The target is a YbjN domain-containing protein from Flavobacteriaceae.

Target sequence: MNNKEIAAELSKLNNIRIVDDNPGYWVILLENFQLHIITDEKANRMRIICPIKDTSDLKKNQLKEAMQAHFHKALDTKYAIYDERIWSVYTHYLKELTAEMFLDAISQVFHGANNFGDSYSSSNLFFSAGDT

Starting minibinder sequence: SRREELERRLRELLAEVDRTFAEYQRADAAYEAAEARVERSGGGSDEELQELARLREEKNAKAYAFFLAFFAYLDGQEELEAEEERERRRRQ

All structures and outcomes here were computed, and none was measured in an assay.

The first design combined F21N and E23A in the binder's first helix with S45T in a loop. In terms of predicted binding, it was an improvement over the starting design. None of these positions held a steady contact with the target before or after, so the contacts did not explain the gain. All three substitutions were carried forward.

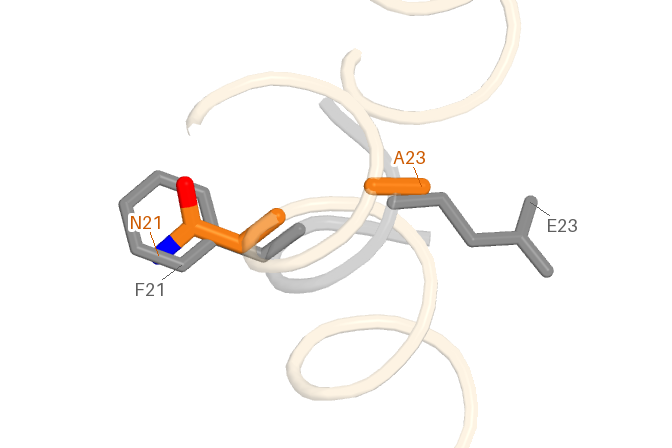
F21N and E23A, with no target residue near enough to draw; close-ups show old side chains in gray, new ones in orange and target residues in blue. The close-ups each come from a single predicted structure, whose polar contacts are dashed; only those that persist from model to model count as bonds in the text.

The model's prediction for F67N, in the second helix, was greatly impaired binding relative to the best design so far. F67 had rested against Y25, I38 and I49 on the target's strands, and with asparagine the binder could not be placed with confidence. A small polar amide was probably a poor replacement for a ring covering this hydrophobic patch. F67 stayed.

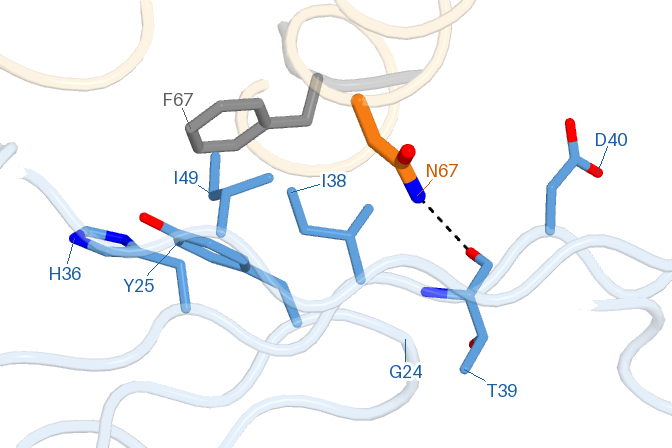
F67N with target residues including Y25, H36, I38 and I49.

In simulations of the complex, the F71T variant was predicted to bind more favorably than the best design so far. This second-helix position touched the target's R47 with either side chain. The new contacts arose on the first helix, where L14 and V17 met the target's Y82 and D18 hydrogen-bonded to it. Removing the bulky ring may have let the binder settle with both helices engaged. T71 was kept.

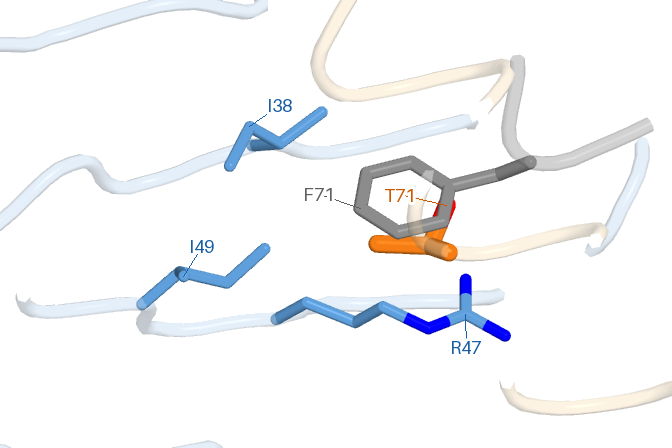
F71T with the target's I38, R47 and I49.

The second-helix pair K59R and E78W was predicted to be neither a gain nor a loss. Arginine preserved the salt bridge that K59 had made with the target's D20. Tryptophan traded a salt bridge with the target's K78 for packing against that same lysine, while the binder's F70 lost touch with the target's I49. Either both substitutions were tolerated or their effects canceled. Neither was retained.

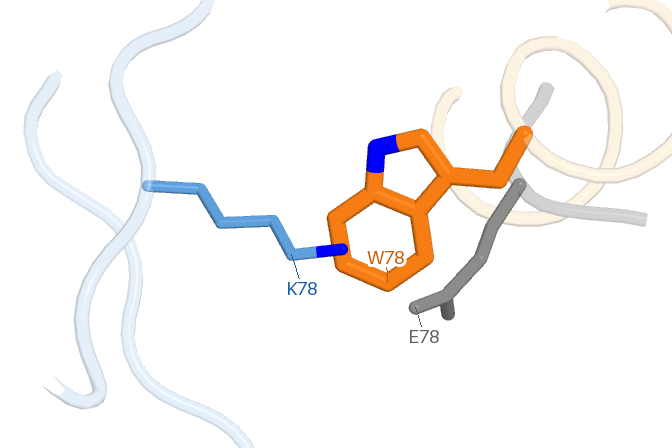
E78W beside the target's K78.

For Y64Q, F67P and E78D together, the model predicted far weaker binding than for the best design so far. No reliable arrangement of the complex emerged. Y64 had lain against the target's Y25 and I38 and hydrogen-bonded to the backbone of T39, F67 had spanned Y25, H36, I38, I49 and W87, and E78 had paired with the target's K78. Losing both rings and putting a proline inside the second helix could each have been damaging, but their shares could not be separated. The design was dropped.

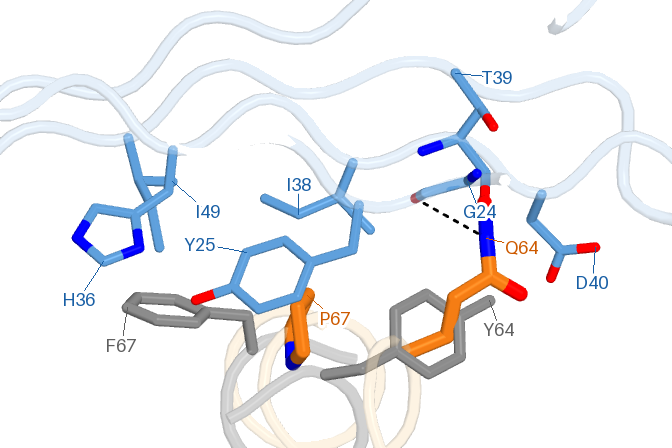
F67P and Y64Q with target residues including Y25, H36, I38, T39 and I49.

The variant with N60K and E78Q was predicted to bind less favorably than the best design so far. Lysine at 60 still touched the target's D20, but it lost the asparagine's hydrogen bond and formed no salt bridge in exchange. Glutamine at 78 gave up the charge pairing with the target's K78 and, unlike the earlier tryptophan, found no packing to replace it. Either loss could have mattered, and both original residues stayed.

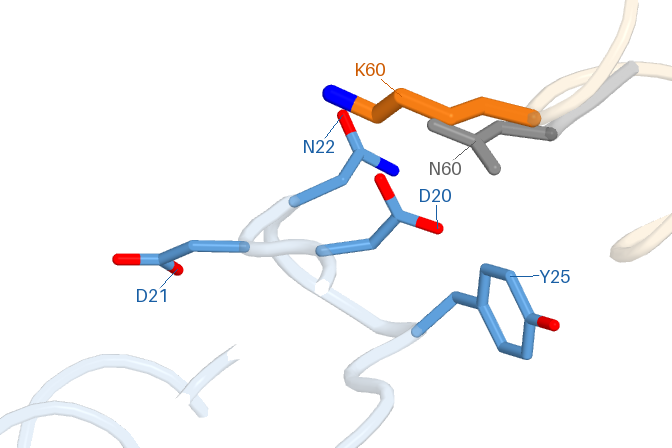
N60K with the target's D20, D21, N22 and Y25.

In predicted binding, N60S with F70Y was a large step backward, and the model found no convincing position for the binder. N60 had hydrogen-bonded to the target's D20, which the shorter serine may not have reached. F70, also on the second helix, had sat among the target's I49, Y82 and W87, where an added hydroxyl may have been hard to accommodate. Neither explanation was tested alone, and the pair was discarded.

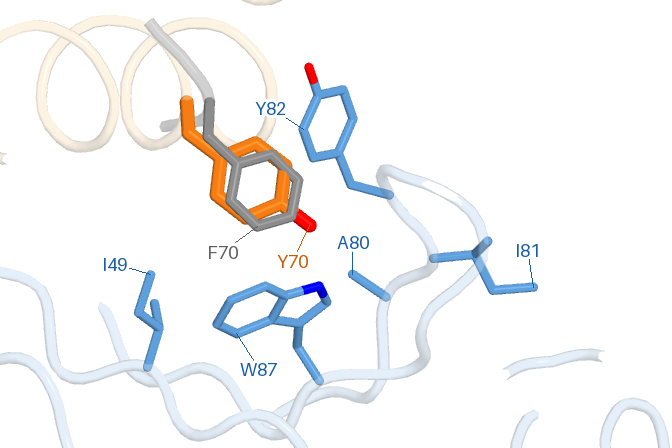
F70Y with the target's I49, A80, I81, Y82 and W87.

The computed outcome for F66R, F70M and L74V was sharply impaired binding, with the placement of the binder left uncertain. The original residues lined one face of the second helix: F66 met the target's Y82, F70 met I49, Y82 and W87, and L74 met A80 and V89. Introducing a charge, a flexible chain and a shorter branch at once probably spoiled this nonpolar surface. The best design so far was unchanged.

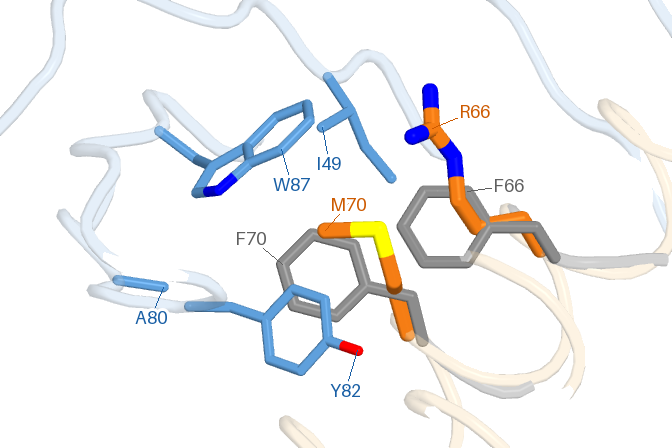
F70M and F66R, laid onto the earlier design's pose, with the target's I49, A80, Y82 and W87.

From simulations, the variant carrying V17T and L68Q was expected to bind far more favorably than the best design so far. On the first helix, threonine lay against the target's Y82 as valine had. On the second, L68 had only grazed the target's D40, whereas glutamine hydrogen-bonded to it and also packed against I38. Elsewhere, the binder's E78 added packing with the target's K78, and L14 left Y82. An amide suits a spot between a hydrophobic residue and a carboxylate, which makes L68Q the more obvious explanation, though it was never tested alone. Both substitutions were carried forward.

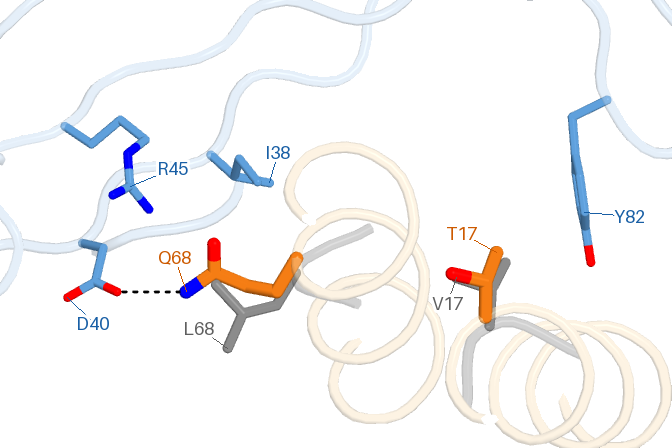
L68Q and V17T with the target's I38, D40, R45 and Y82.

N21Q with E78R was a large predicted setback from the best design so far. By this stage N21 touched the target's Y82 and hydrogen-bonded to D83 in a target loop, and glutamine both packed against and hydrogen-bonded to each of them. Arginine at 78 still lay along the target's K78, but a salt bridge had become a close approach of two positive charges. That repulsion was the likelier cause, although the pairing left it unproven. Neither substitution was kept.

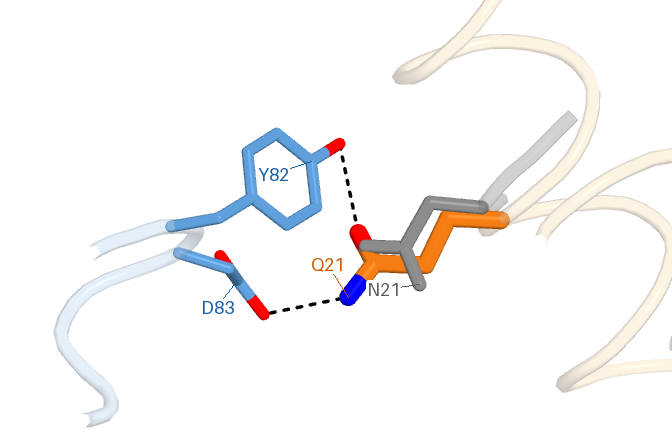
N21Q with the target's Y82 and D83.

For A63L, F67M and A72V, all in the second helix, the computed result was severely impaired binding. Leucine at 63 met the target's H36 instead of Y25, methionine kept most of F67's partners but lost I49, and valine at 72 lost a marginal contact with R47. The binder's R56 and K59 also lost their salt bridges to the target's D20, and R56 its hydrogen bond to the V19 backbone. This suggested a shifted helix, for which new first-helix contacts with Y82 did not compensate. The design was set aside.

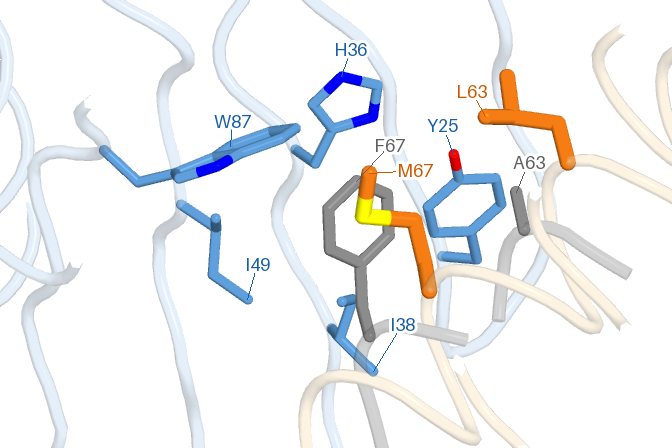
F67M and A63L with the target's Y25, H36, I38, I49 and W87.

The F66L variant was predicted to bind less favorably than the best design so far. F66 had rested against the target's Y82, while leucine made no lasting contact. The binder's L14 and T17 picked up contacts with Y82, but Q68 lost its packing against the target's I38. As a lone substitution, this indicated that hydrophobicity was not enough at 66, and that the reach or flat face of the ring probably mattered. F66 stayed.

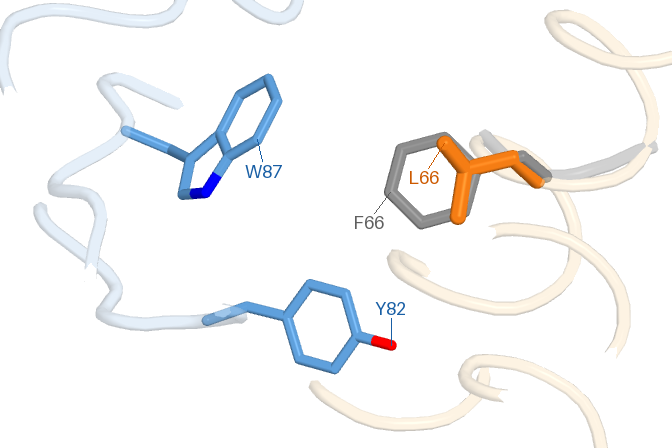
F66L with the target's Y82 and W87.

In terms of predicted binding, Y64I with F66W fell far below the best design so far. Isoleucine touched the target's Y25 but gave up the tyrosine's contacts with G24 and I38 and its hydrogen bond to the T39 backbone. Tryptophan kept the target's Y82 and added W87. Although the binder's T17 gained a backbone hydrogen bond to Y82, N21 lost its bond to D83, and Q68 and T71 lost their packing against I38 and I49. The missing tyrosine, the larger ring or both may have unseated the binder. Neither substitution was adopted.

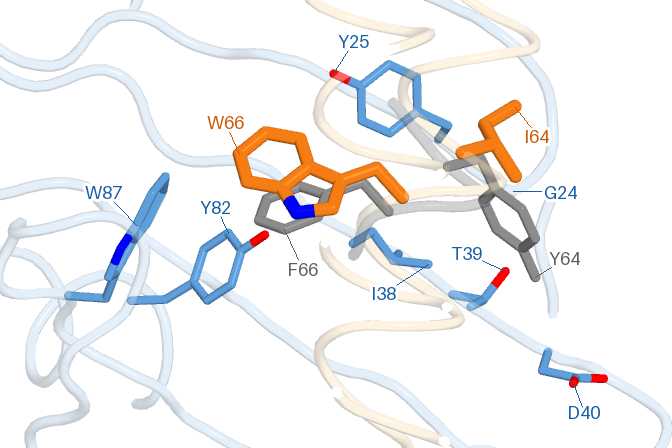
Y64I and F66W with target residues including G24, Y25, I38, T39, Y82 and W87.

The model's prediction for Q68E with F70M was impaired binding relative to the best design so far. Glutamate still touched the target's I38 and gained a salt bridge with its R45, but the hydrogen bond to D40 gave way to two negative charges close together. Methionine at 70 kept the target's Y82 and W87 and lost I49. Repulsion and thinner packing were both plausible costs, and Q68 and F70 remained.

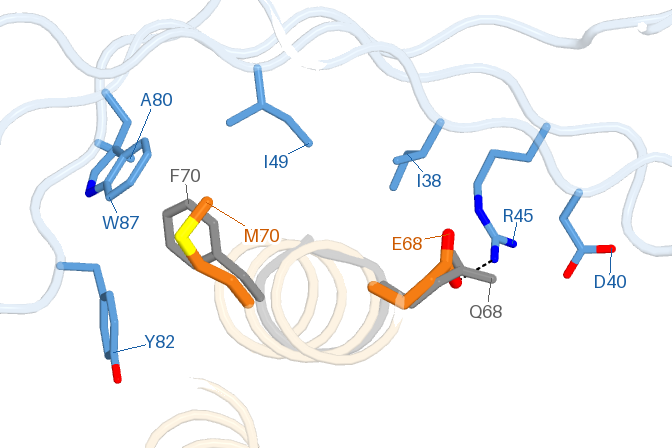
F70M and Q68E with target residues including I38, D40, R45, I49, Y82 and W87.

With F67Y, the modelled complex was less favorable than that of the best design so far. Tyrosine retained all of the phenylalanine's partners and added a hydrogen bond to the target's H36, while the binder's L14 regained Y82. The contacts therefore did not account for the decline. One possibility was that burying a hydroxyl in this largely nonpolar site cost more than the hydrogen bond returned. F67 was retained.

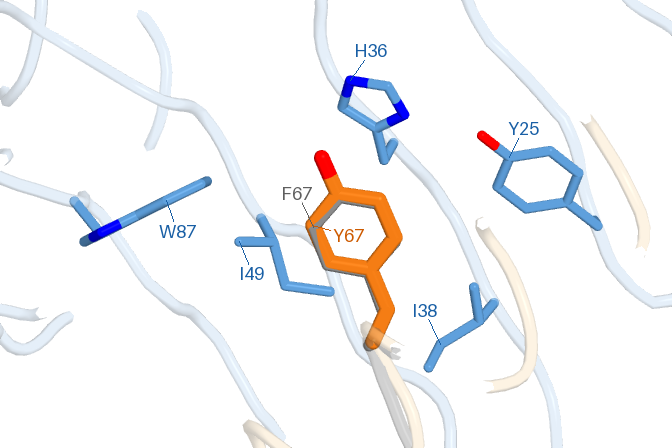
F67Y with the target's Y25, H36, I38, I49 and W87.

F70L with D75E was a step backward in predicted binding. Leucine held only the target's Y82, losing I49 and W87. Further along the second helix, glutamate kept the aspartate's salt bridge to the target's R47 and added one to R45, and the binder's L14 again met Y82. Reduced packing at 70 was the more apparent cost, consistent with the methionine variant, but it was not isolated. The pair was not kept.

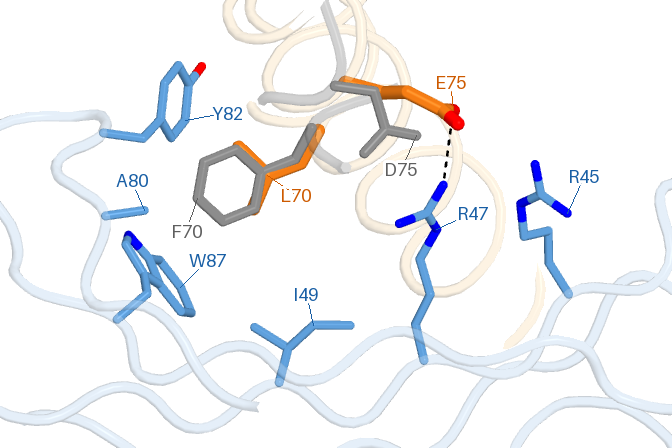
F70L and D75E with target residues including R45, R47, I49, Y82 and W87.

The best design overall carried V17T, F21N, E23A, S45T, L68Q and F71T. It was predicted to bind far better than the starting design, with a confidently modelled interface.

Final sequence: SRREELERRLRELLAETDRTNAAYQRADAAYEAAEARVERSGGGTDEELQELARLREEKNAKAYAFFQAFTAYLDGQEELEAEEERERRRRQ

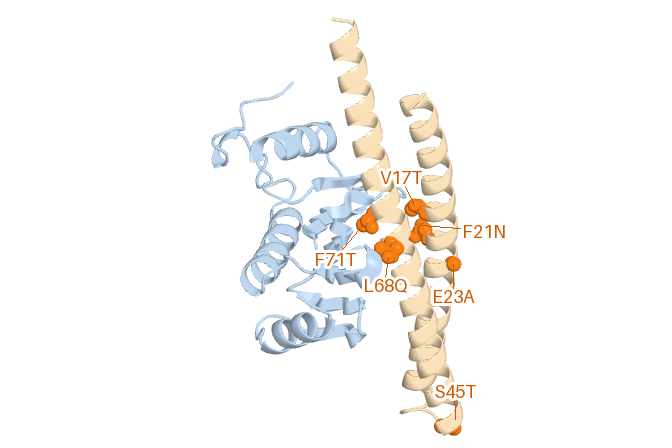
The final complex, with the target in pale blue, the binder in pale orange and side chains that differ from the start as orange spheres.

The predictions favor a binder whose second helix lays aromatic side chains across the target's strands. The firmest evidence was for phenylalanine at 67, over the target's Y25, H36, I38, I49 and W87, and at 66, against Y82, since single substitutions at both weakened predicted binding. F70, among I49, Y82 and W87, and Y64, against G24, I38 and the T39 backbone, also appear worth keeping, though they were only replaced alongside other residues. The same caveat applies to the small A63 against Y25 and to L74 against A80. At 71, next to the target's R47, threonine was favored over phenylalanine.

Around this core, the predictions favor polar residues matched to the target's charges. In the best design, the binder's R56, K59 and N60 engaged D20, the neutral amide of Q68 engaged D40, and the acidic D75 and E78 paired with the target's R47 and K78. From the first helix, T17, D18, N21 and Q25 held the target's Y82 and D83. Designs fared worse when they removed or enlarged the core rings, added hydroxyls to them, or placed like charges beside the target's D40 or K78. An extra hydrogen bond or salt bridge was not enough to improve predicted binding when it came with such a change.